# Antibody variants against an ArnR1-like protein

The target is an archaeal ArnR1-like winged helix-turn-helix domain-containing protein: MSNQVFYLPEEAKSALILLSQMSRGERLKNIVKRLERSHRPWTCGKAEMTPEETIEWLVDRGLATMTKAGWVEITTEGRKLVQKIWIEVHKQKTT

The starting antibody Fv, with each chain numbered sequentially: VH: QVQLVQSGAEVKKPGASVKVSCKAFGYSFTTPYMHWVRQAPGQGLEWVGWIFGFRGLTRYAQKFQGRVTMTRDTSISTAYMELSRLRSDDTAVYYCARRIVTPASDGGTYWGQGTMVTVSS VL: DIQMTQSPSSVSASVGDRVTIACQASQSVYDFLNWYQQRPGKAPQLLIYKASSLASGVPSRFSGSGSGTDFTLTINSLQPEDFATYYCQQDYGLTVTFGGGTKLEIK

Co-folded model of the target and the binder:
Amino acid sequence: MSNQVFYLPEEAKSALILLSQMSRGERLKNIVKRLERSHRPWTCGKAEMTPEETIEWLVDRGLATMTKAGWVEITTEGRKLVQKIWIEVHKQKTT
Amino acid sequence: QVQLVQSGAEVKKPGASVKVSCKAFGYSFTTPYMHWVRQAPGQGLEWVGWIFGFRGLTRYAQKFQGRVTMTRDTSISTAYMELSRLRSDDTAVYYCARRIVTPASDGGTYWGQGTMVTVSS
Amino acid sequence: DIQMTQSPSSVSASVGDRVTIACQASQSVYDFLNWYQQRPGKAPQLLIYKASSLASGVPSRFSGSGSGTDFTLTINSLQPEDFATYYCQQDYGLTVTFGGGTKLEIK
């Protein structure tokens, strides 16, 4: 059995990594602007989901939370998943 | 308490269309994310599609592409699934479901009671 | 679409037995794997989410394990009310897929 390369939709990976770099939550509006302006796949026109839809995807899966006011924060499970991404990436680089 | 209530059973002829509704009670639609799943008599669960997001983005299972339309009306907390060009093998119970997969206090899912759609001559 | 394969398709067991149901994904779904119980005539109910977390109100005799492509649902000390069909379901991809189901019959 081969272990698969870590797979998330690129939108979800980019958004989750961005959220993990924040020490606390952030407004959805600001997250959306940042993703659209500086993150693939939005910057290259390849996205299948908007940034808003991506955040909702993460919230639905317990990787982020969002308040009624649009305050978004990564969860502990989201942080664990980011750590798995970094481990897999570094593994591939050393082989 | 959150509850999903679906429209009543339908009997249709082949070639017709059916539109099933699913109304949410108990909480506002702050994340209007809804799945549709069907189950033919004696068969397994089959995902039909989802509708989510503020803009009502949809994704459908490939076998339903071109025959299914999912919509919603957030003002009345109601989602809809319409299936066209019905065939006898579309006979099934159709469920709406709101998936909440969180480690937080409301971990779980909410399923409607199901809507039997019978397609026969 | 990601294919989900369950085995066995059916199993007969006695009250008190331990039952194990397997689910295999055609590609890694990490821990985005859920288990549902469906009793005859009822809507499915969530048992396990995120591969191993018990849903609210689910008895501790149910447990889930695995990650990646191989997952297991275990029922310890089978009870009469556990007669049902069990489904695995991935929600990692942009679409959702269910396994074919495992019908559990109590002797």

Every structure and binding verdict here comes from prediction, not measurement.

## 1. Heavy-chain p.Gly53Ser

The starting design is our template. It has no reliable pose on the target, so the contacts of Gly53 in CDR-H2 are unknown. Is p.Gly53Ser better, worse or the same for binding?

Result: Predicted to be about the same, so the template stays. With the small, polar serine, the pose remains uncertain.

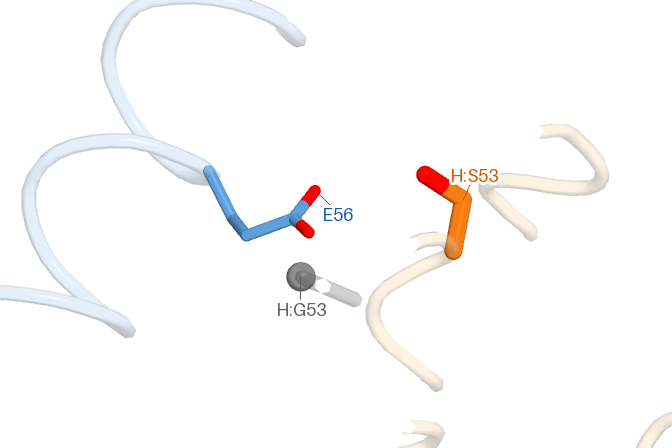
Heavy-chain p.Gly53Ser near target Glu56, with the old binder laid onto the new pose (old residue gray, new orange, target blue). In every panel, a dashed line is a polar contact in that particular model; the discussion ignores those that don't recur across predictions.

## 2. Heavy-chain p.Pro32His

Pro32 in CDR-H1 likewise has no contacts we can assign. Does histidine raise, lower or preserve binding?

Result: It raises predicted binding greatly, and this variant becomes the template. A credible pose appears, with His32 against target Asp60. Histidine may suit this acidic neighbour, and removing proline may also free the loop's backbone.

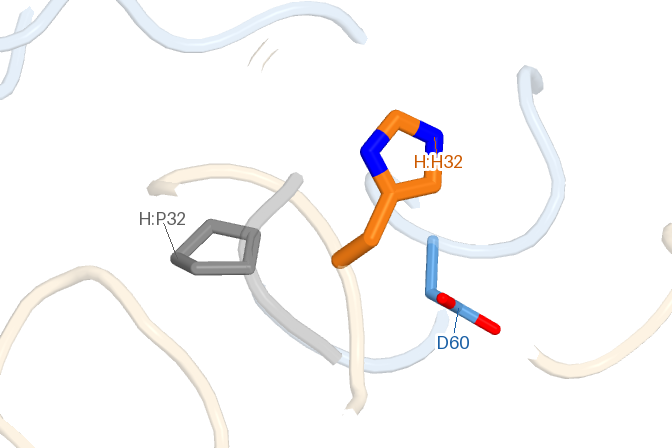
Heavy-chain p.Pro32His near target Asp60, with the old binder laid onto the new pose.

## 3. Heavy-chain p.Phe52His

Phe52 in CDR-H2 rests against target Glu56 and Met66. How would you characterise the effect of histidine?

Result: Strongly unfavourable in the prediction, so Phe52 stays. The antibody can no longer be placed reliably. A smaller, more polar ring probably covers the methionine and the glutamate's carbon chain less well.

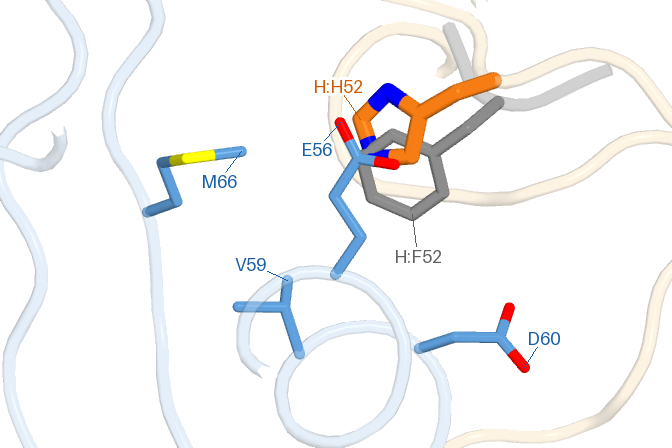
Heavy-chain p.Phe52His laid onto the template's pose, with target Glu56, Val59, Asp60 and Met66.

## 4. Light-chain p.Phe32Val

Phe32 in CDR-L1 meets the aromatic target residues Tyr7 and Trp57. Is valine better, worse or the same?

Result: Modelled binding is about the same, and we keep the template. Valine only grazes target Tyr7, which suggests that this aromatic packing is dispensable.

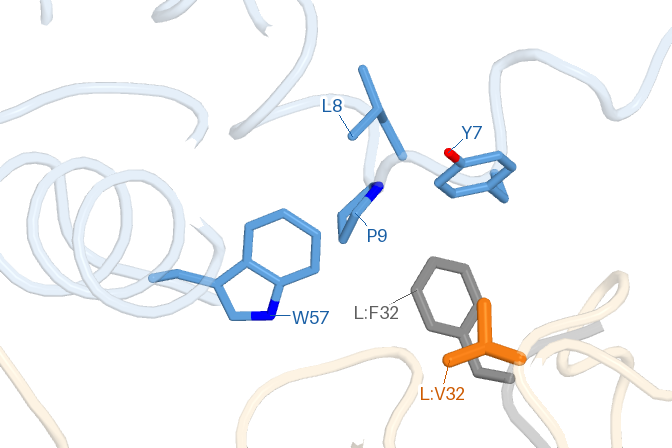
Light-chain p.Phe32Val with target Tyr7, Leu8, Pro9 and Trp57.

## 5. Light-chain p.Leu94Val

Leu94 in CDR-L3 lies against target Met49 and Glu53. Does valine raise, lower or preserve binding?

Result: It lowers predicted binding sharply and is set aside. Valine makes no lasting contact, the pose moves, and light-chain Gly93 loses its backbone hydrogen bond to target Trp57. Valine branches right beside the backbone, which may distort the loop.

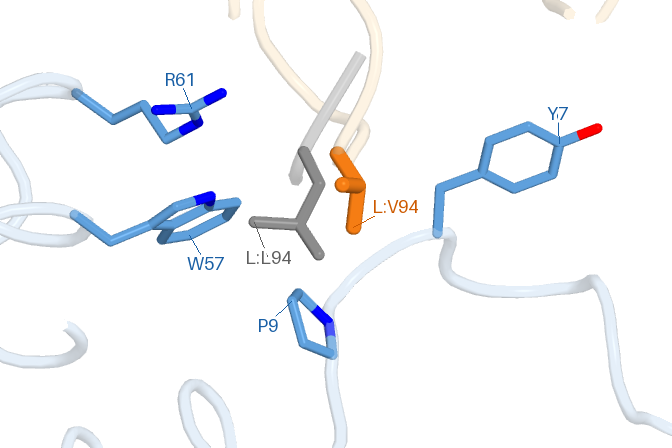
Light-chain p.Leu94Val with target Tyr7, Pro9, Trp57 and Arg61, the old binder laid onto the new pose.

## 6. Light-chain p.Asp91Tyr

Asp91 in CDR-L3 holds target Arg61 through a salt bridge and a backbone hydrogen bond. What effect does tyrosine have?

Result: Unfavourable: computed binding suffers badly, so Asp91 stays. No dependable pose remains. Neutral tyrosine cannot replace the charge pairing, and its bulk may add to the problem.

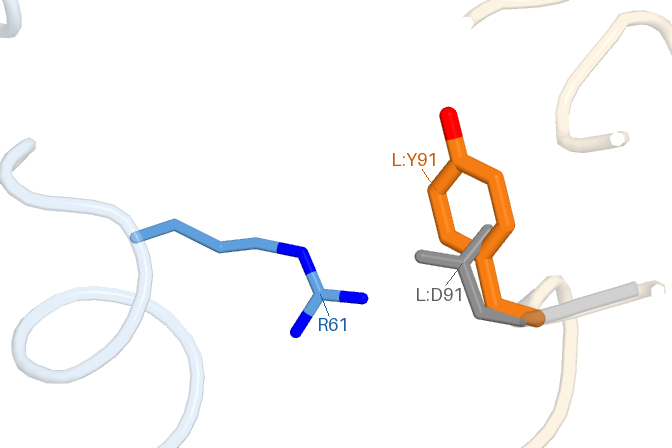
Light-chain p.Asp91Tyr laid onto the template's pose, with target Arg61.

## 7. Light-chain p.Gly93Asp

The backbone of Gly93 in CDR-L3 hydrogen-bonds to target Trp57. Is the aspartate variant better, worse or the same?

Result: Predicted to be far worse, so we keep glycine. The hydrogen bond disappears, and aspartate finds no stable partner. The bond may require a close approach or a backbone shape that glycine allows more easily.

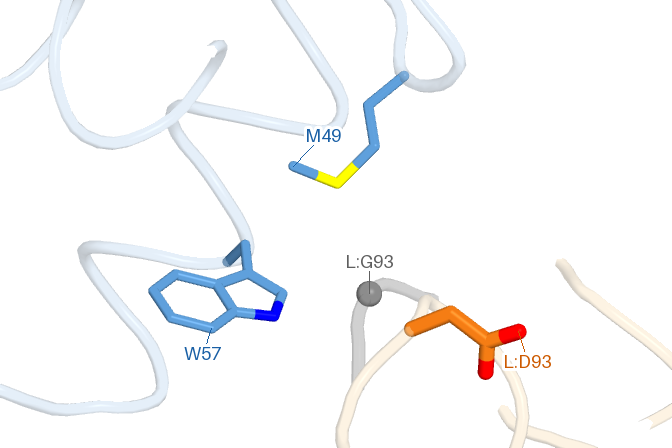
Light-chain p.Gly93Asp with target Met49 and Trp57.

## 8. Heavy-chain p.Tyr33His

Tyr33 in CDR-H1 presses against target Trp57 and Asp60, and its backbone hydrogen-bonds to that aspartate. Does histidine raise, lower or preserve binding?

Result: It roughly preserves predicted binding, and the template stands. His33 touches target Glu56 and Asp60 and hydrogen-bonds to the latter, while heavy-chain Leu57 loses contact with target Glu56. Another flat, polar ring can apparently do much of tyrosine's job.

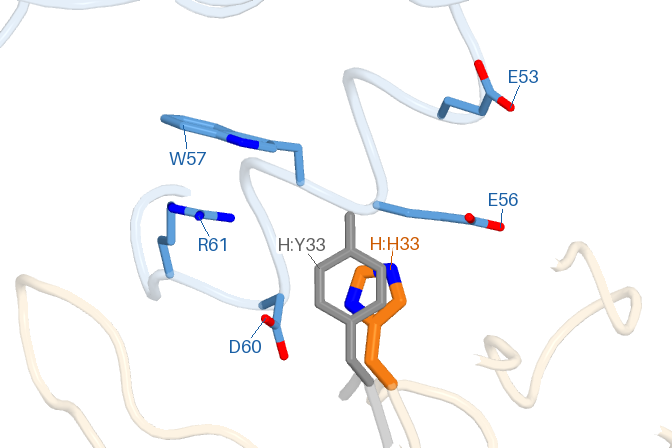
Heavy-chain p.Tyr33His with target Glu56, Trp57 and Asp60.

## 9. Heavy-chain p.Phe54Arg

Phe54 in CDR-H2 nestles against target Leu28, Met66 and Gly70. How does arginine affect binding?

Result: Very unfavourably in the model, so the mutation is dropped. Arginine forms no persistent contact and the antibody shifts. Heavy-chain Thr31 leaves target Met66, and heavy-chain Leu57 leaves target Glu52 and Glu56. This nonpolar patch probably anchors the loop and offers a charge little in return for lost water.

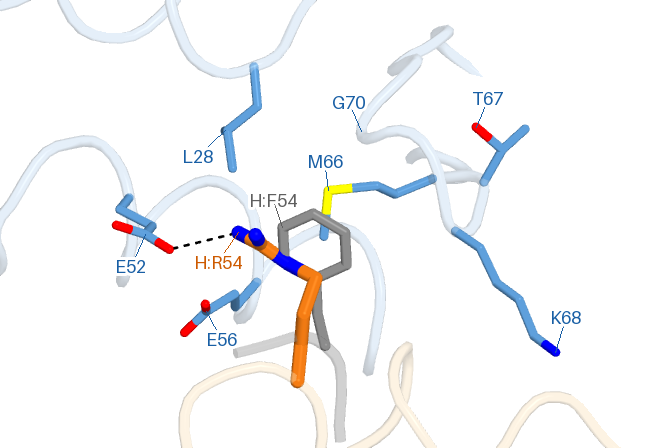
Heavy-chain p.Phe54Arg with target Leu28, Glu52, Glu56, Met66 and Gly70.

## 10. Heavy-chain p.Thr31Asp

Thr31 in CDR-H1 also touches target Met66. Is aspartate better, worse or the same?

Result: Far worse for predicted binding, so Thr31 stays. The pose becomes uncertain. Threonine has a methyl group to offer methionine, whereas a carboxylate is probably costly to bury there.

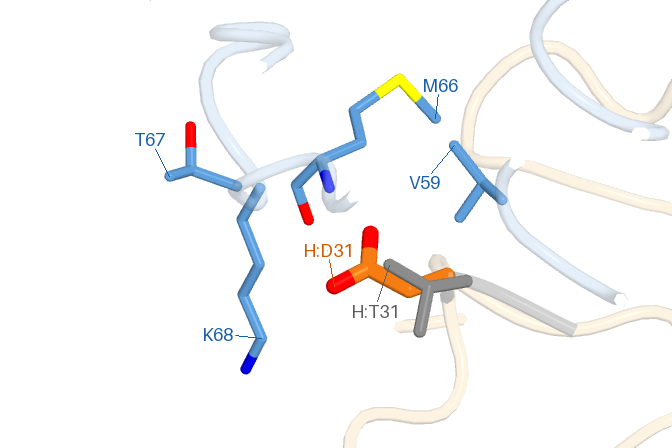
Heavy-chain p.Thr31Asp laid onto the template's pose, with target Val59, Met66, Thr67 and Lys68.

## 11. Heavy-chain p.His32Asp

His32, carried in CDR-H1 since step 2, sits against target Asp60. Does aspartate raise, lower or preserve binding?

Result: It lowers computed binding steeply, and histidine is retained. The complex has no trustworthy pose, plausibly because the two aspartates repel each other. Simply avoiding proline here is not enough.

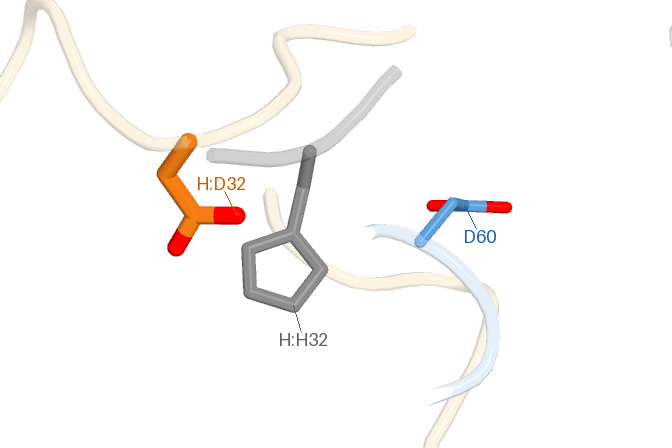
Heavy-chain p.His32Asp with target Asp60.

## 12. Light-chain p.Leu94Ala

We return to Leu94 in CDR-L3, which contacts target Met49 and Glu53. How would you characterise the effect of alanine?

Result: Neutral: predicted binding is essentially unaltered, and the template stays. Alanine still reaches target Met49, though heavy-chain Leu57 parts from target Glu56. Since this smaller residue is tolerated, valine's cost in step 5 more likely reflects shape than lost bulk.

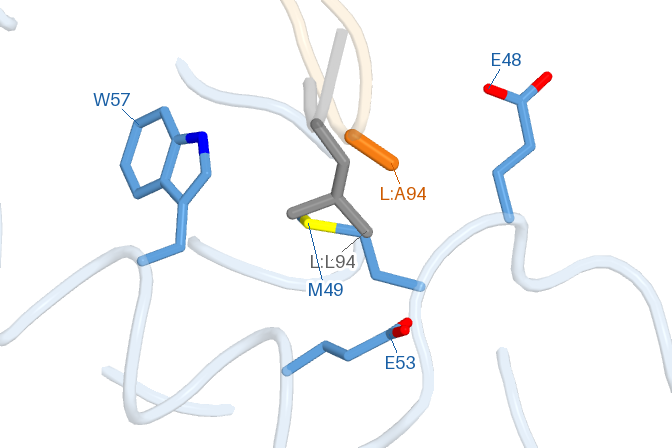
Light-chain p.Leu94Ala with target Glu48, Met49, Glu53 and Trp57.

## 13. Heavy-chain p.Tyr33Ile

Tyr33 in CDR-H1 contacts target Trp57 and Asp60, with a backbone hydrogen bond to the latter. Is isoleucine better, worse or the same?

Result: Modelled binding is far worse, so tyrosine stays. No convincing pose emerges. Given histidine's showing in step 8, a branched hydrocarbon seems a poor substitute for a flat, polar ring.

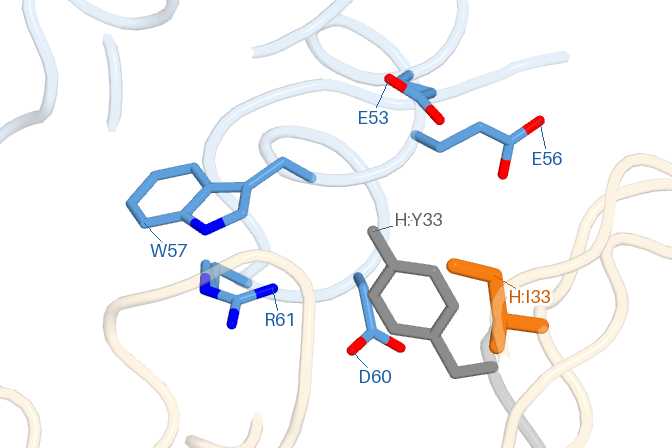
Heavy-chain p.Tyr33Ile with target Glu56, Trp57 and Asp60.

## 14. Light-chain p.Lys50Glu

Lys50 in CDR-L2 has no consistent contact with the target. Does reversing its charge raise, lower or preserve binding?

Result: Binding is expected to be roughly preserved, and the template is unchanged. Glutamate merely brushes target Ser2 and Gln4. The position is probably too peripheral for its charge to matter much.

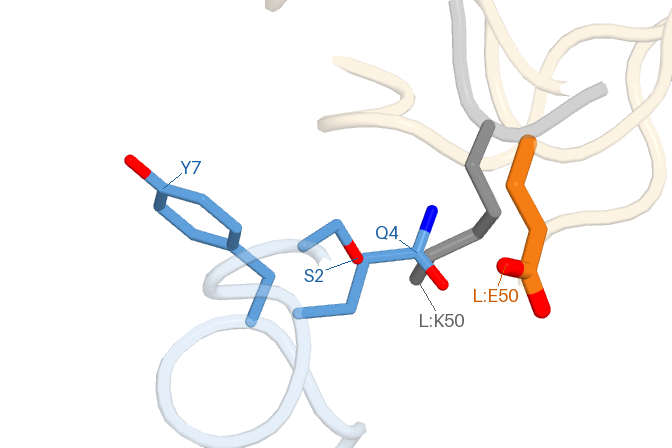
Light-chain p.Lys50Glu with target Ser2, Gln4 and Tyr7.

## 15. Heavy-chain p.Tyr33Asp

Recall that Tyr33 in CDR-H1 lies against target Trp57 and Asp60 and bonds to Asp60 through its backbone. What effect does aspartate have?

Result: Unfavourable: predicted binding suffers greatly, and the mutation is discarded. The pose is unresolved. Aspartate removes the ring and probably brings negative charge too close to the target's acidic helix.

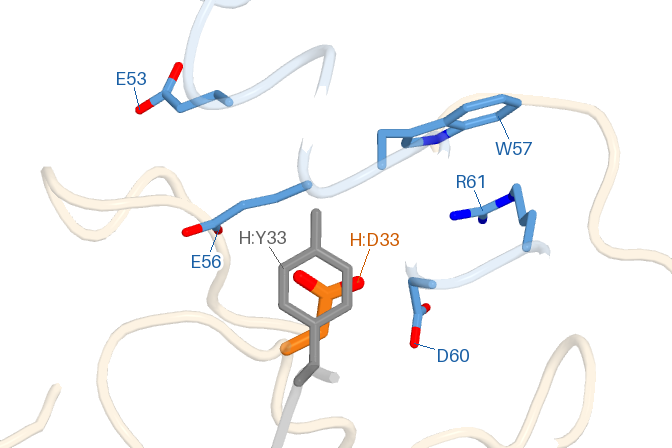
Heavy-chain p.Tyr33Asp with target Glu53, Glu56, Trp57 and Asp60.

## 16. Heavy-chain p.Arg55Ser

Arg55 in CDR-H2 leans on target Glu52 and forms a salt bridge with it. Is serine better, worse or the same?

Result: Better for predicted binding, and this variant becomes the template. Ser55 hydrogen-bonds to target Glu56, while heavy-chain Phe52 loses target Met66 and heavy-chain Leu57 loses target Glu56. A short side chain may cost less to hold in place than a flexible arginine, but the contacts alone do not explain the gain.

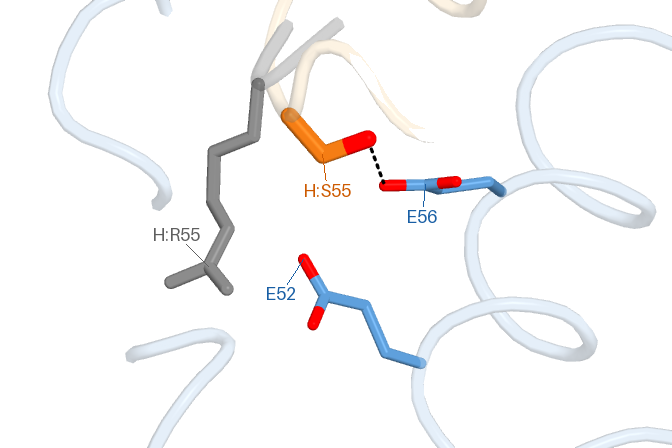
Heavy-chain p.Arg55Ser with target Glu52 and Glu56.

## What does this target want from a binder?

The best design of the series carries heavy-chain p.Pro32His and p.Arg55Ser. It has a confidently modelled interface and is predicted to bind far better than the start.

Its sequence is: VH: QVQLVQSGAEVKKPGASVKVSCKAFGYSFTTHYMHWVRQAPGQGLEWVGWIFGFSGLTRYAQKFQGRVTMTRDTSISTAYMELSRLRSDDTAVYYCARRIVTPASDGGTYWGQGTMVTVSS VL: DIQMTQSPSSVSASVGDRVTIACQASQSVYDFLNWYQQRPGKAPQLLIYKASSLASGVPSRFSGSGSGTDFTLTINSLQPEDFATYYCQQDYGLTVTFGGGTKLEIK

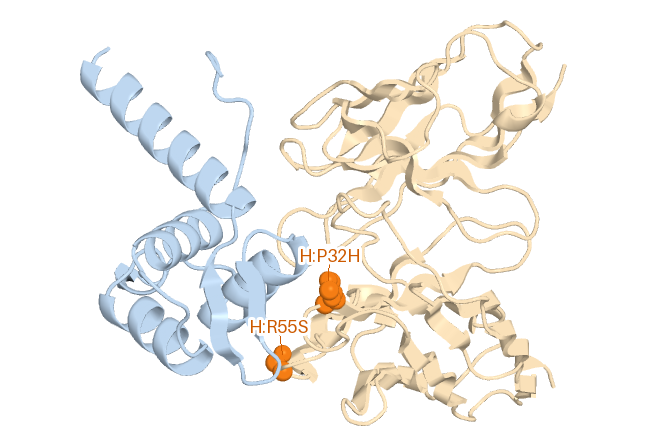
The final complex, with the target pale blue, the binder pale orange and the side chains that differ from the start as orange spheres.

Along the target's acidic helix, the predictions favour histidine at heavy-chain position 32 and a polar ring, tyrosine or histidine, at 33. Tyr33 engages target Trp57 and Asp60. His32 is not among the final model's direct contacts, so it may act partly through loop shape. Serine is favoured over arginine at heavy-chain position 55, facing target Glu56. Heavy-chain Leu57 touches target Glu52 and heavy-chain Arg59 pairs with target Glu53, though no step tests either.

Around target Leu28, Val59 and Met66, the predictions favour uncharged packing from heavy-chain Thr31, Phe52 and Phe54. They also favour acidic light-chain Asp91 opposite target Arg61, and light-chain Gly93 for its backbone bond to target Trp57. Light-chain position 94 accepts leucine or alanine against target Met49, while light-chain positions 32 and 50 tolerate the mutations tried.

What should we avoid? In the heavy chain, the predictions disfavour aspartate at 31, 32 or 33, proline at 32, isoleucine at 33, histidine at 52 and arginine at 54. In the light chain, they disfavour tyrosine at 91, aspartate at 93 and valine at 94.